# Substitutions in a minibinder against a phage terminase small subunit

Target, a P27 family phage terminase small subunit (possibly one domain of it): MNAIPRTKIEKYWLDQFDANDIQAQLLVQRYSLFIKNQRSLQTEINKQGVQIVVKNGSQTFNKPNPLLKELRDLEKEIAKMEKELGKRAEATAKAKPKARQGLV

Starting minibinder, 71 residues: QSSSFGSNKQMTQFMKAFDEALELAKQGKSEEAKEALEQLKRMKRRYFSNDKEHAELAEKAIKILEKLLNQ

The site lay on the target's helices, where nonpolar Ile22, Leu26, Leu33, Phe34, Leu41 and Leu67 were interspersed with polar residues such as Arg30, Lys36, Asn37 and Glu77. The binder met it with helices 1 and 3 and an N-terminal loop. All structures and effects described here were computed by a model rather than measured.

## 1. Thr12 to Tyr and Leu57 to Ser

In the starting design, the first lead, binder Thr12 on helix 1 rested against target Glu77, while Leu57 on helix 3 contacted target Leu26, Gln29 and Arg30. Predicted binding was greatly reduced, and the mutant had no reliable placement on the target. Serine may have left a gap where leucine had been, or tyrosine may have crowded its neighbours.

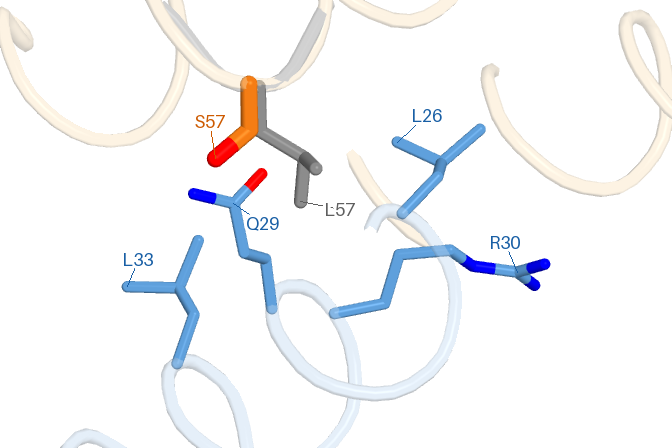
Leu57 to Ser, overlaid on the earlier pose near target Leu26, Gln29, Arg30 and Leu33, with the old side chain gray, the new one orange and target residues blue. Dashes in these pictures mark polar contacts in a single prediction; the text follows the consensus of the predictions, so the two can differ.

## 2. Met11 to Tyr and Thr12 to Ile

These adjacent binder residues touched target Phe34 and Glu77, respectively. The mutant ranked worse than the current lead, and its position on the target was uncertain. A rigid tyrosine ring might fit against that phenylalanine less readily than flexible methionine, although the two substitutions could not be separated.

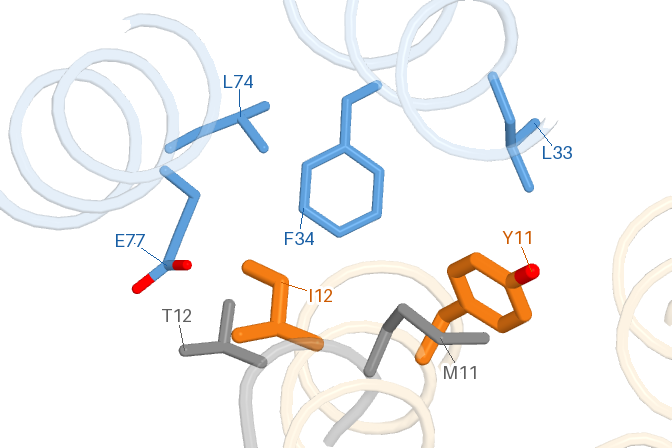
Met11 to Tyr and Thr12 to Ile, with target Leu33, Phe34, Leu74 and Glu77.

## 3. Phe18 to His and Glu53 to Ala

Binder Phe18 lay against target Leu26. Glu53 contacted target Leu33 and Lys36, forming a salt bridge with the lysine. Predicted binding was essentially unchanged. His18 only grazed target Leu26, and Ala53 kept just a faint contact with target Leu33, so neither the phenyl ring nor the salt bridge appeared essential. With no gain, the current lead was retained.

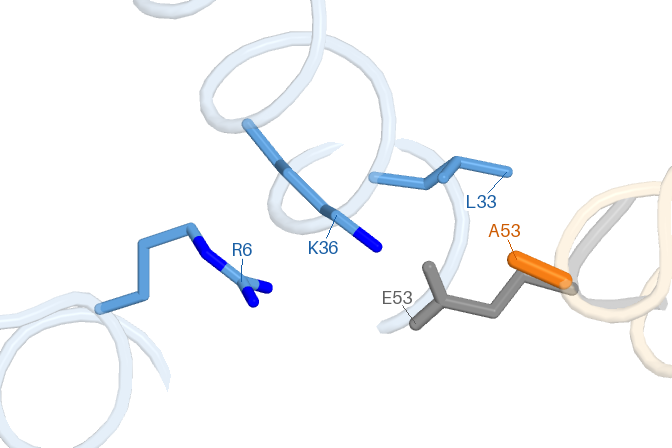
Glu53 to Ala, with target Arg6, Leu33 and Lys36.

## 4. His54 to Asn and Leu57 to Lys

On helix 3, binder His54 leaned on target Leu33 and hydrogen-bonded to target Asn37, a turn away from Leu57 and its contacts with target Leu26, Gln29 and Arg30. The mutant was far less likely to bind, by the model, and no dependable pose emerged. Lysine would bring a positive charge near target Arg30, while asparagine might not reach histidine's partners.

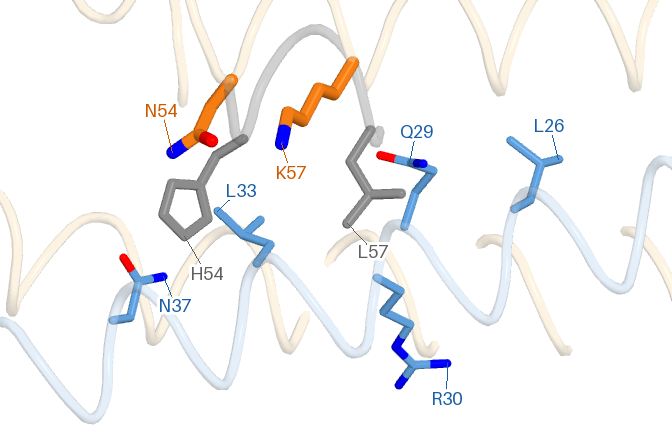
Leu57 to Lys and His54 to Asn, with target Leu26, Gln29, Arg30, Leu33 and Asn37.

## 5. Phe5 to Tyr and Leu57 to Gln

From the binder's loop, Phe5 nestled among target Ser40, Leu41, Glu44 and Leu67; Leu57 covered target Leu26, Gln29 and Arg30. The predicted effect was negative, with the binding arrangement left unresolved. Both substitutions added polar groups where hydrocarbon had met the target, and burying such groups without hydrogen-bond partners could have been costly.

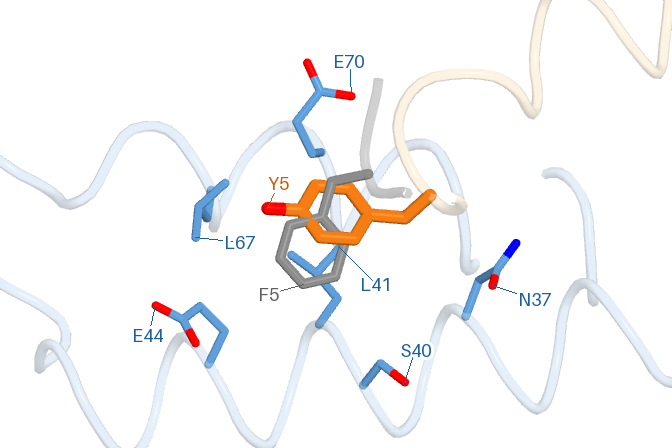
Phe5 to Tyr, with target Asn37, Ser40, Leu41, Glu44, Leu67 and Glu70.

## 6. Thr12 to Glu and Glu53 to Leu

Binder Thr12 adjoined target Glu77, and Glu53 touched target Leu33 while pairing with target Lys36. These substitutions were expected to reduce affinity sharply, and the model could not place the mutant with confidence. Repulsion between the new Glu12 and target Glu77 was a plausible cause. Losing the salt bridge seemed insufficient by itself, since mutant 3 had tolerated that.

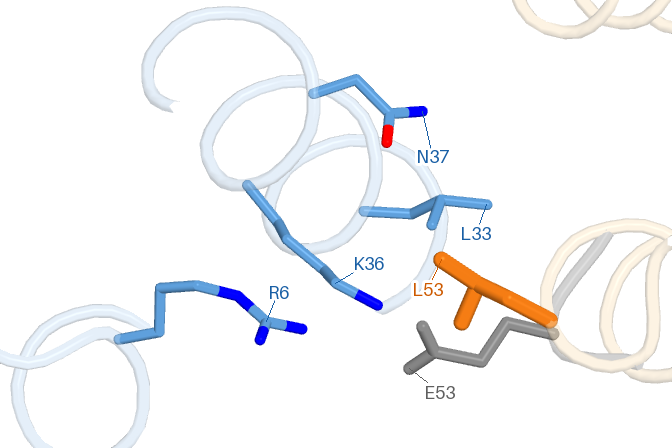
Glu53 to Leu, overlaid on the earlier pose, with target Arg6, Leu33, Lys36 and Asn37.

## 7. Met15 to Asp and Asp19 to Leu

Along helix 1, binder Met15 lay against target Arg30, and Asp19 formed a salt bridge with target Lys80. The mutant ranked far worse and lacked a well-defined pose. Although aspartate can pair with arginine, it is short, favors helices poorly and probably could not replace methionine's packing. Leucine also removed the charge at position 19.

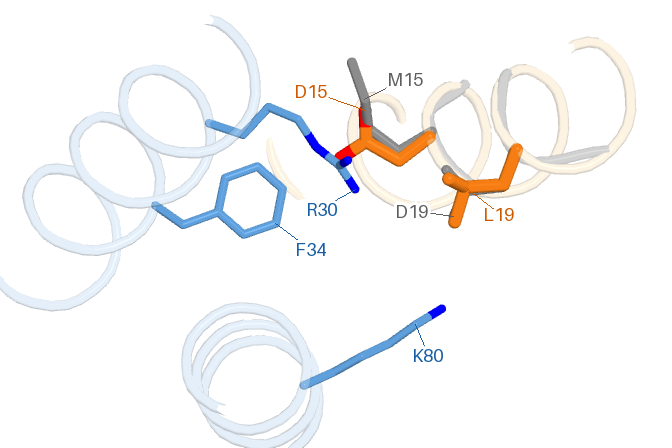
Met15 to Asp and Asp19 to Leu, overlaid on the earlier pose, with target Arg30, Phe34 and Lys80.

## 8. Phe5 to Gln and Asp19 to Tyr

The binder's Phe5 ring had contacted target Ser40, Leu41, Glu44 and Leu67, and Asp19 had paired with target Lys80. Predicted binding was reduced. Gln5 merely brushed target Glu70, and Tyr19 made only glancing contact with target Leu27 and Arg30. The mutant had given up both a nonpolar anchor and a salt bridge, either of which might explain the decline.

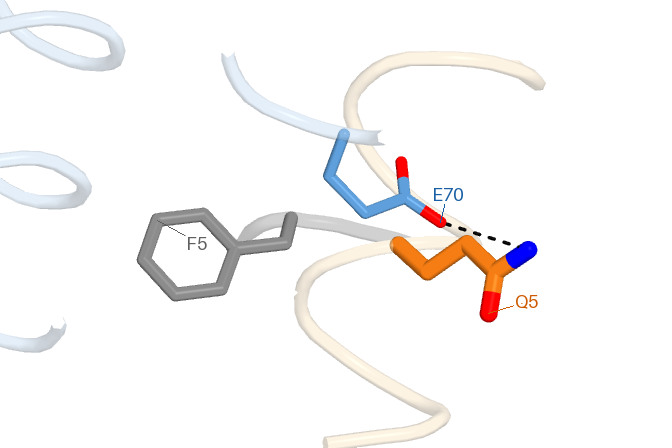
Phe5 to Gln near target Glu70, with the old binder overlaid on the new pose.

## 9. Glu23 to Asp and Lys60 to Phe

Binder Glu23 had no persistent target contact. Lys60, on helix 3, lay across target Leu26 and Gln29 and hydrogen-bonded to the glutamine. Predicted binding was improved, and this mutant became the current lead, carrying both substitutions forward.

Phe60 settled against target Ile22, Gln25 and Leu26, whereas Asp23 stayed out of the interface. Covering this largely nonpolar patch with a ring probably outweighed the lost hydrogen bond, though the substitution was not tested alone.

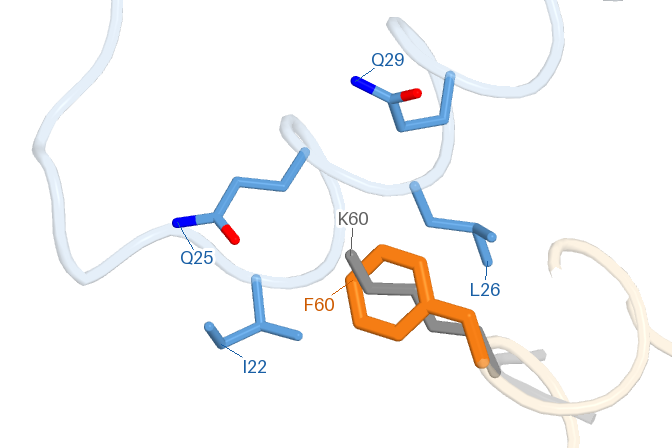
Lys60 to Phe, with target Ile22, Gln25, Leu26 and Gln29.

## 10. Leu57 to Tyr and Ala61 to Gly

In the current lead, binder Leu57 contacted target Gln29, Arg30 and Leu33, and Ala61 sat against target Leu26. The mutant was less likely to bind, by the model. Tyr57 kept leucine's partners, added target Leu26 and hydrogen-bonded to target Arg30, so its contacts did not explain the loss. Gly61 scarcely reached target Leu26 and may also have loosened helix 3.

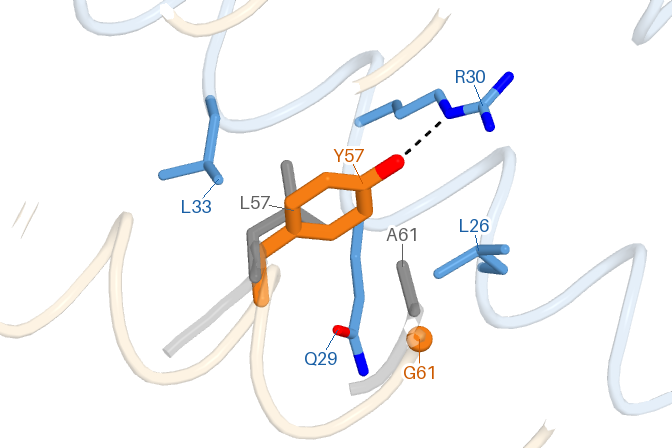
Leu57 to Tyr and Ala61 to Gly, with target Leu26, Gln29, Arg30 and Leu33.

## 11. Ser4 to Met and Thr12 to Ile

Binder Ser4, in the loop, made no steady contact with the target, while Thr12 touched target Glu77. The pair was expected to enhance affinity greatly, and both substitutions passed into the current lead.

Ile12 kept the contact with target Glu77 and also reached target Phe34. Met4 found no lasting partner, but neighbouring Phe5 gained packing against target Leu67. Isoleucine is branched like threonine yet wholly nonpolar, which plausibly suited the target's aromatic ring. It had also appeared in the poorer mutant 2, so either Tyr11 had masked its benefit or the gain depended on other changes, such as Met4.

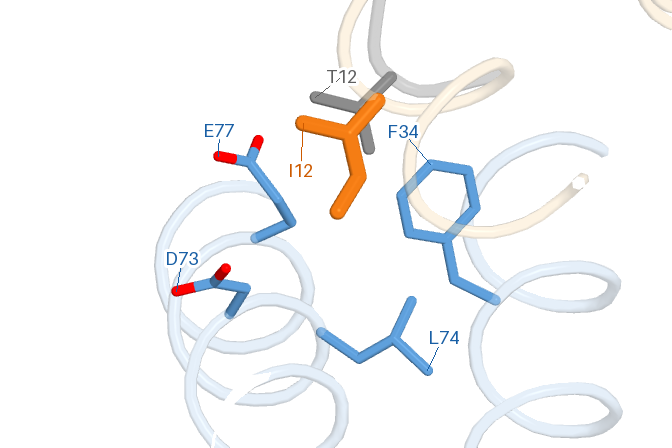
Thr12 to Ile, with target Phe34, Asp73, Leu74 and Glu77.

## 12. Glu53 to Trp and His54 to Met

Binder Glu53 now formed salt bridges with target Arg6 and Lys36, and His54 hydrogen-bonded to target Asn37; both touched target Leu33. The predicted effect was strongly negative, and the model did not settle on a complex. Methionine could not reproduce histidine's hydrogen bond, and tryptophan may have been too bulky for a spot that had earlier accepted alanine.

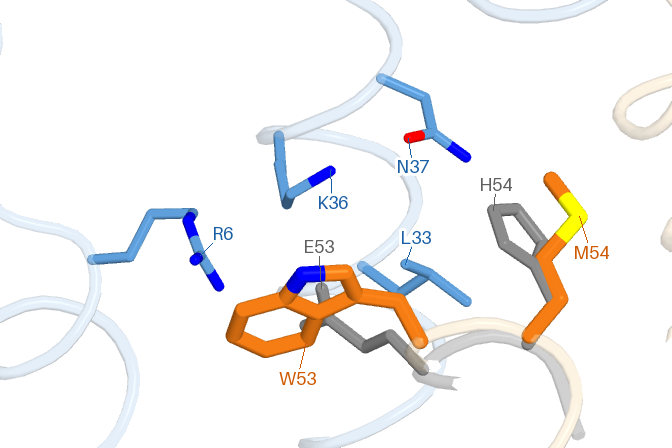
Glu53 to Trp and His54 to Met, with target Arg6, Leu33, Lys36 and Asn37.

## 13. Asn8 to Asp and Leu24 to Ala

Binder Asn8, on helix 1, packed against and hydrogen-bonded to target Asn37. Leu24 had no regular target partner. The mutant ranked far below the current lead. Asp8 still touched target Asn37 but lost the hydrogen bond and lay near the like-charged target Glu70, while binder Phe5 lost target Leu67. Ala24 remained off the interface. Charge repulsion may have contributed, as might poorer packing within the binder.

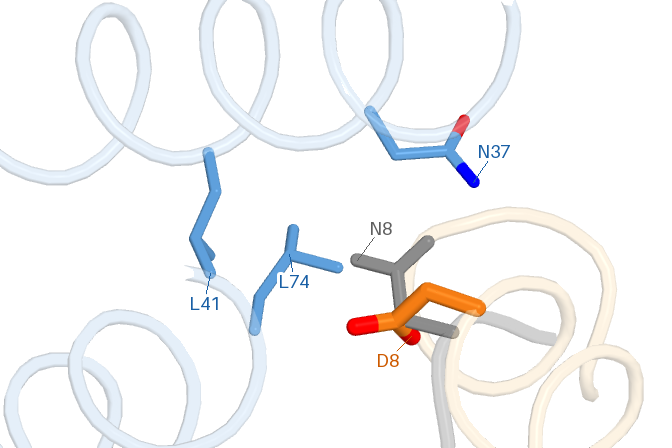
Asn8 to Asp, with target Asn37, Leu41 and Leu74.

## 14. Asn8 to Asp and Leu22 to Ile

Here the substitution of binder Asn8, the partner of target Asn37, was combined with one at Leu22, which only skimmed target Gln23. Predicted binding was greatly reduced. This time Asp8 kept the hydrogen bond, and Ile22 had no steady target contact. Binder Asp19 lost a salt bridge with target Arg30, and Leu57 shifted from target Leu33 to Leu26. The two Asp8 mutants together suggested that the charge, more than a broken hydrogen bond, was unwelcome, though neither isolated it.

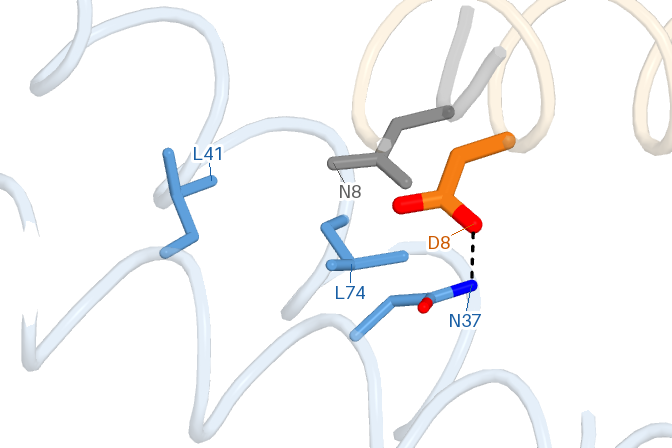
Asn8 to Asp, shown beside target Asn37, Leu41 and Leu74.

## 15. Asp19 to Asn and Leu22 to Ile

In the current lead, binder Asp19 paired with target Arg30, and Leu22 lightly touched target Gln23. By the model, this mutant was much less likely to bind, and its pose was indeterminate. Neutral asparagine could not form the salt bridge. However, Ile22 was shared with mutant 14, and its branching near the backbone may have disturbed helix 1 in both.

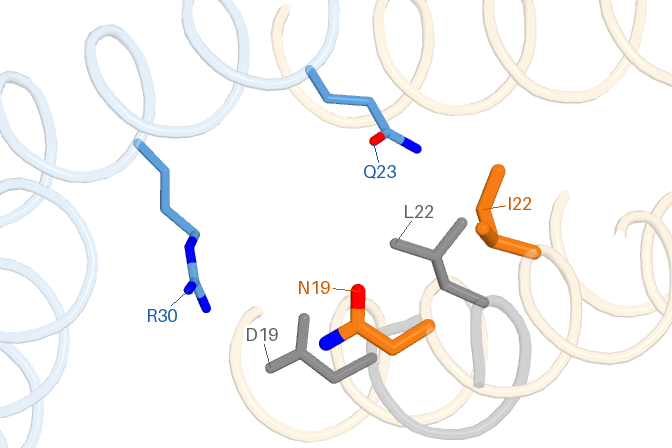
Asp19 to Asn and Leu22 to Ile, with target Gln23 and Arg30.

## 16. Leu57 to Gln and Phe60 to Ser

Binder Leu57 contacted target Gln29, Arg30 and Leu33, and Phe60 covered target Ile22, Gln25 and Leu26. A large drop in affinity was predicted, with no trustworthy pose. Making both residues polar probably stripped helix 3 of much of its nonpolar grip on the target.

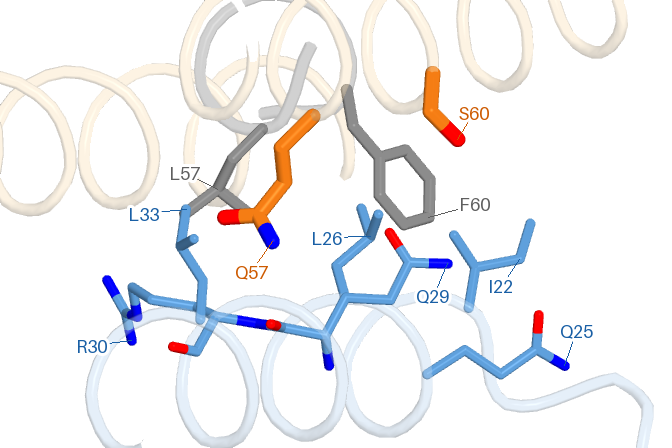
Leu57 to Gln and Phe60 to Ser, with target Ile22, Gln25, Leu26, Gln29, Arg30 and Leu33.

## The final design and what the target favors

Mutant 11 was the best overall, combining Ser4 to Met, Thr12 to Ile, Glu23 to Asp and Lys60 to Phe. It ranked far better than the starting design, and its interface was predicted with confidence.

Final sequence: QSSMFGSNKQMIQFMKAFDEALDLAKQGKSEEAKEALEQLKRMKRRYFSNDKEHAELAEFAIKILEKLLNQ

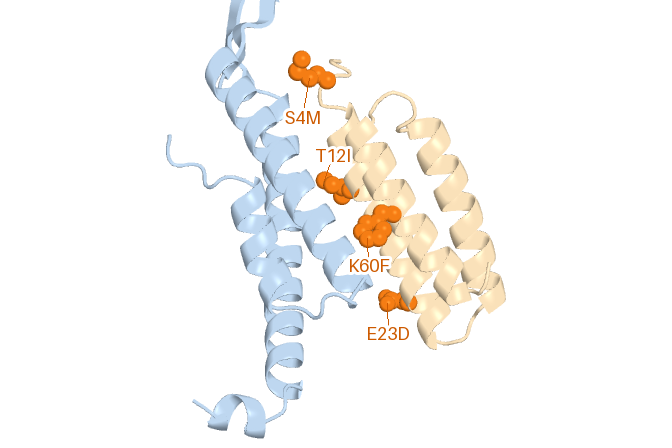
The final complex, with the target pale blue, the binder pale orange and side chains that differ from the start as orange spheres.

The predictions favored nonpolar binder side chains along the target's helices. On helix 3, these were Phe60, Ala61 and Ile64 around target Leu26, with Leu57 toward target Leu33. On helix 1, Met11 and Ile12 met target Phe34, and Met15 lay against target Arg30. The loop's Phe5 covered target Leu41 and Leu67.

Among polar contacts, the model favored neutral Asn8 and His54 as hydrogen-bond partners for target Asn37, and acidic Asp19 near target Arg30. Binder Phe18 and Glu53 were more forgiving, accepting histidine and alanine together.

Because substitutions came in pairs, individual effects remained inferences. With that caveat, the predictions favored avoiding acidic binder residues at 8, 12 and 15, polar replacements at 5, 57 and 60, tyrosine at 11 or 12, large nonpolar groups at 53, glycine at 61 and isoleucine at 22.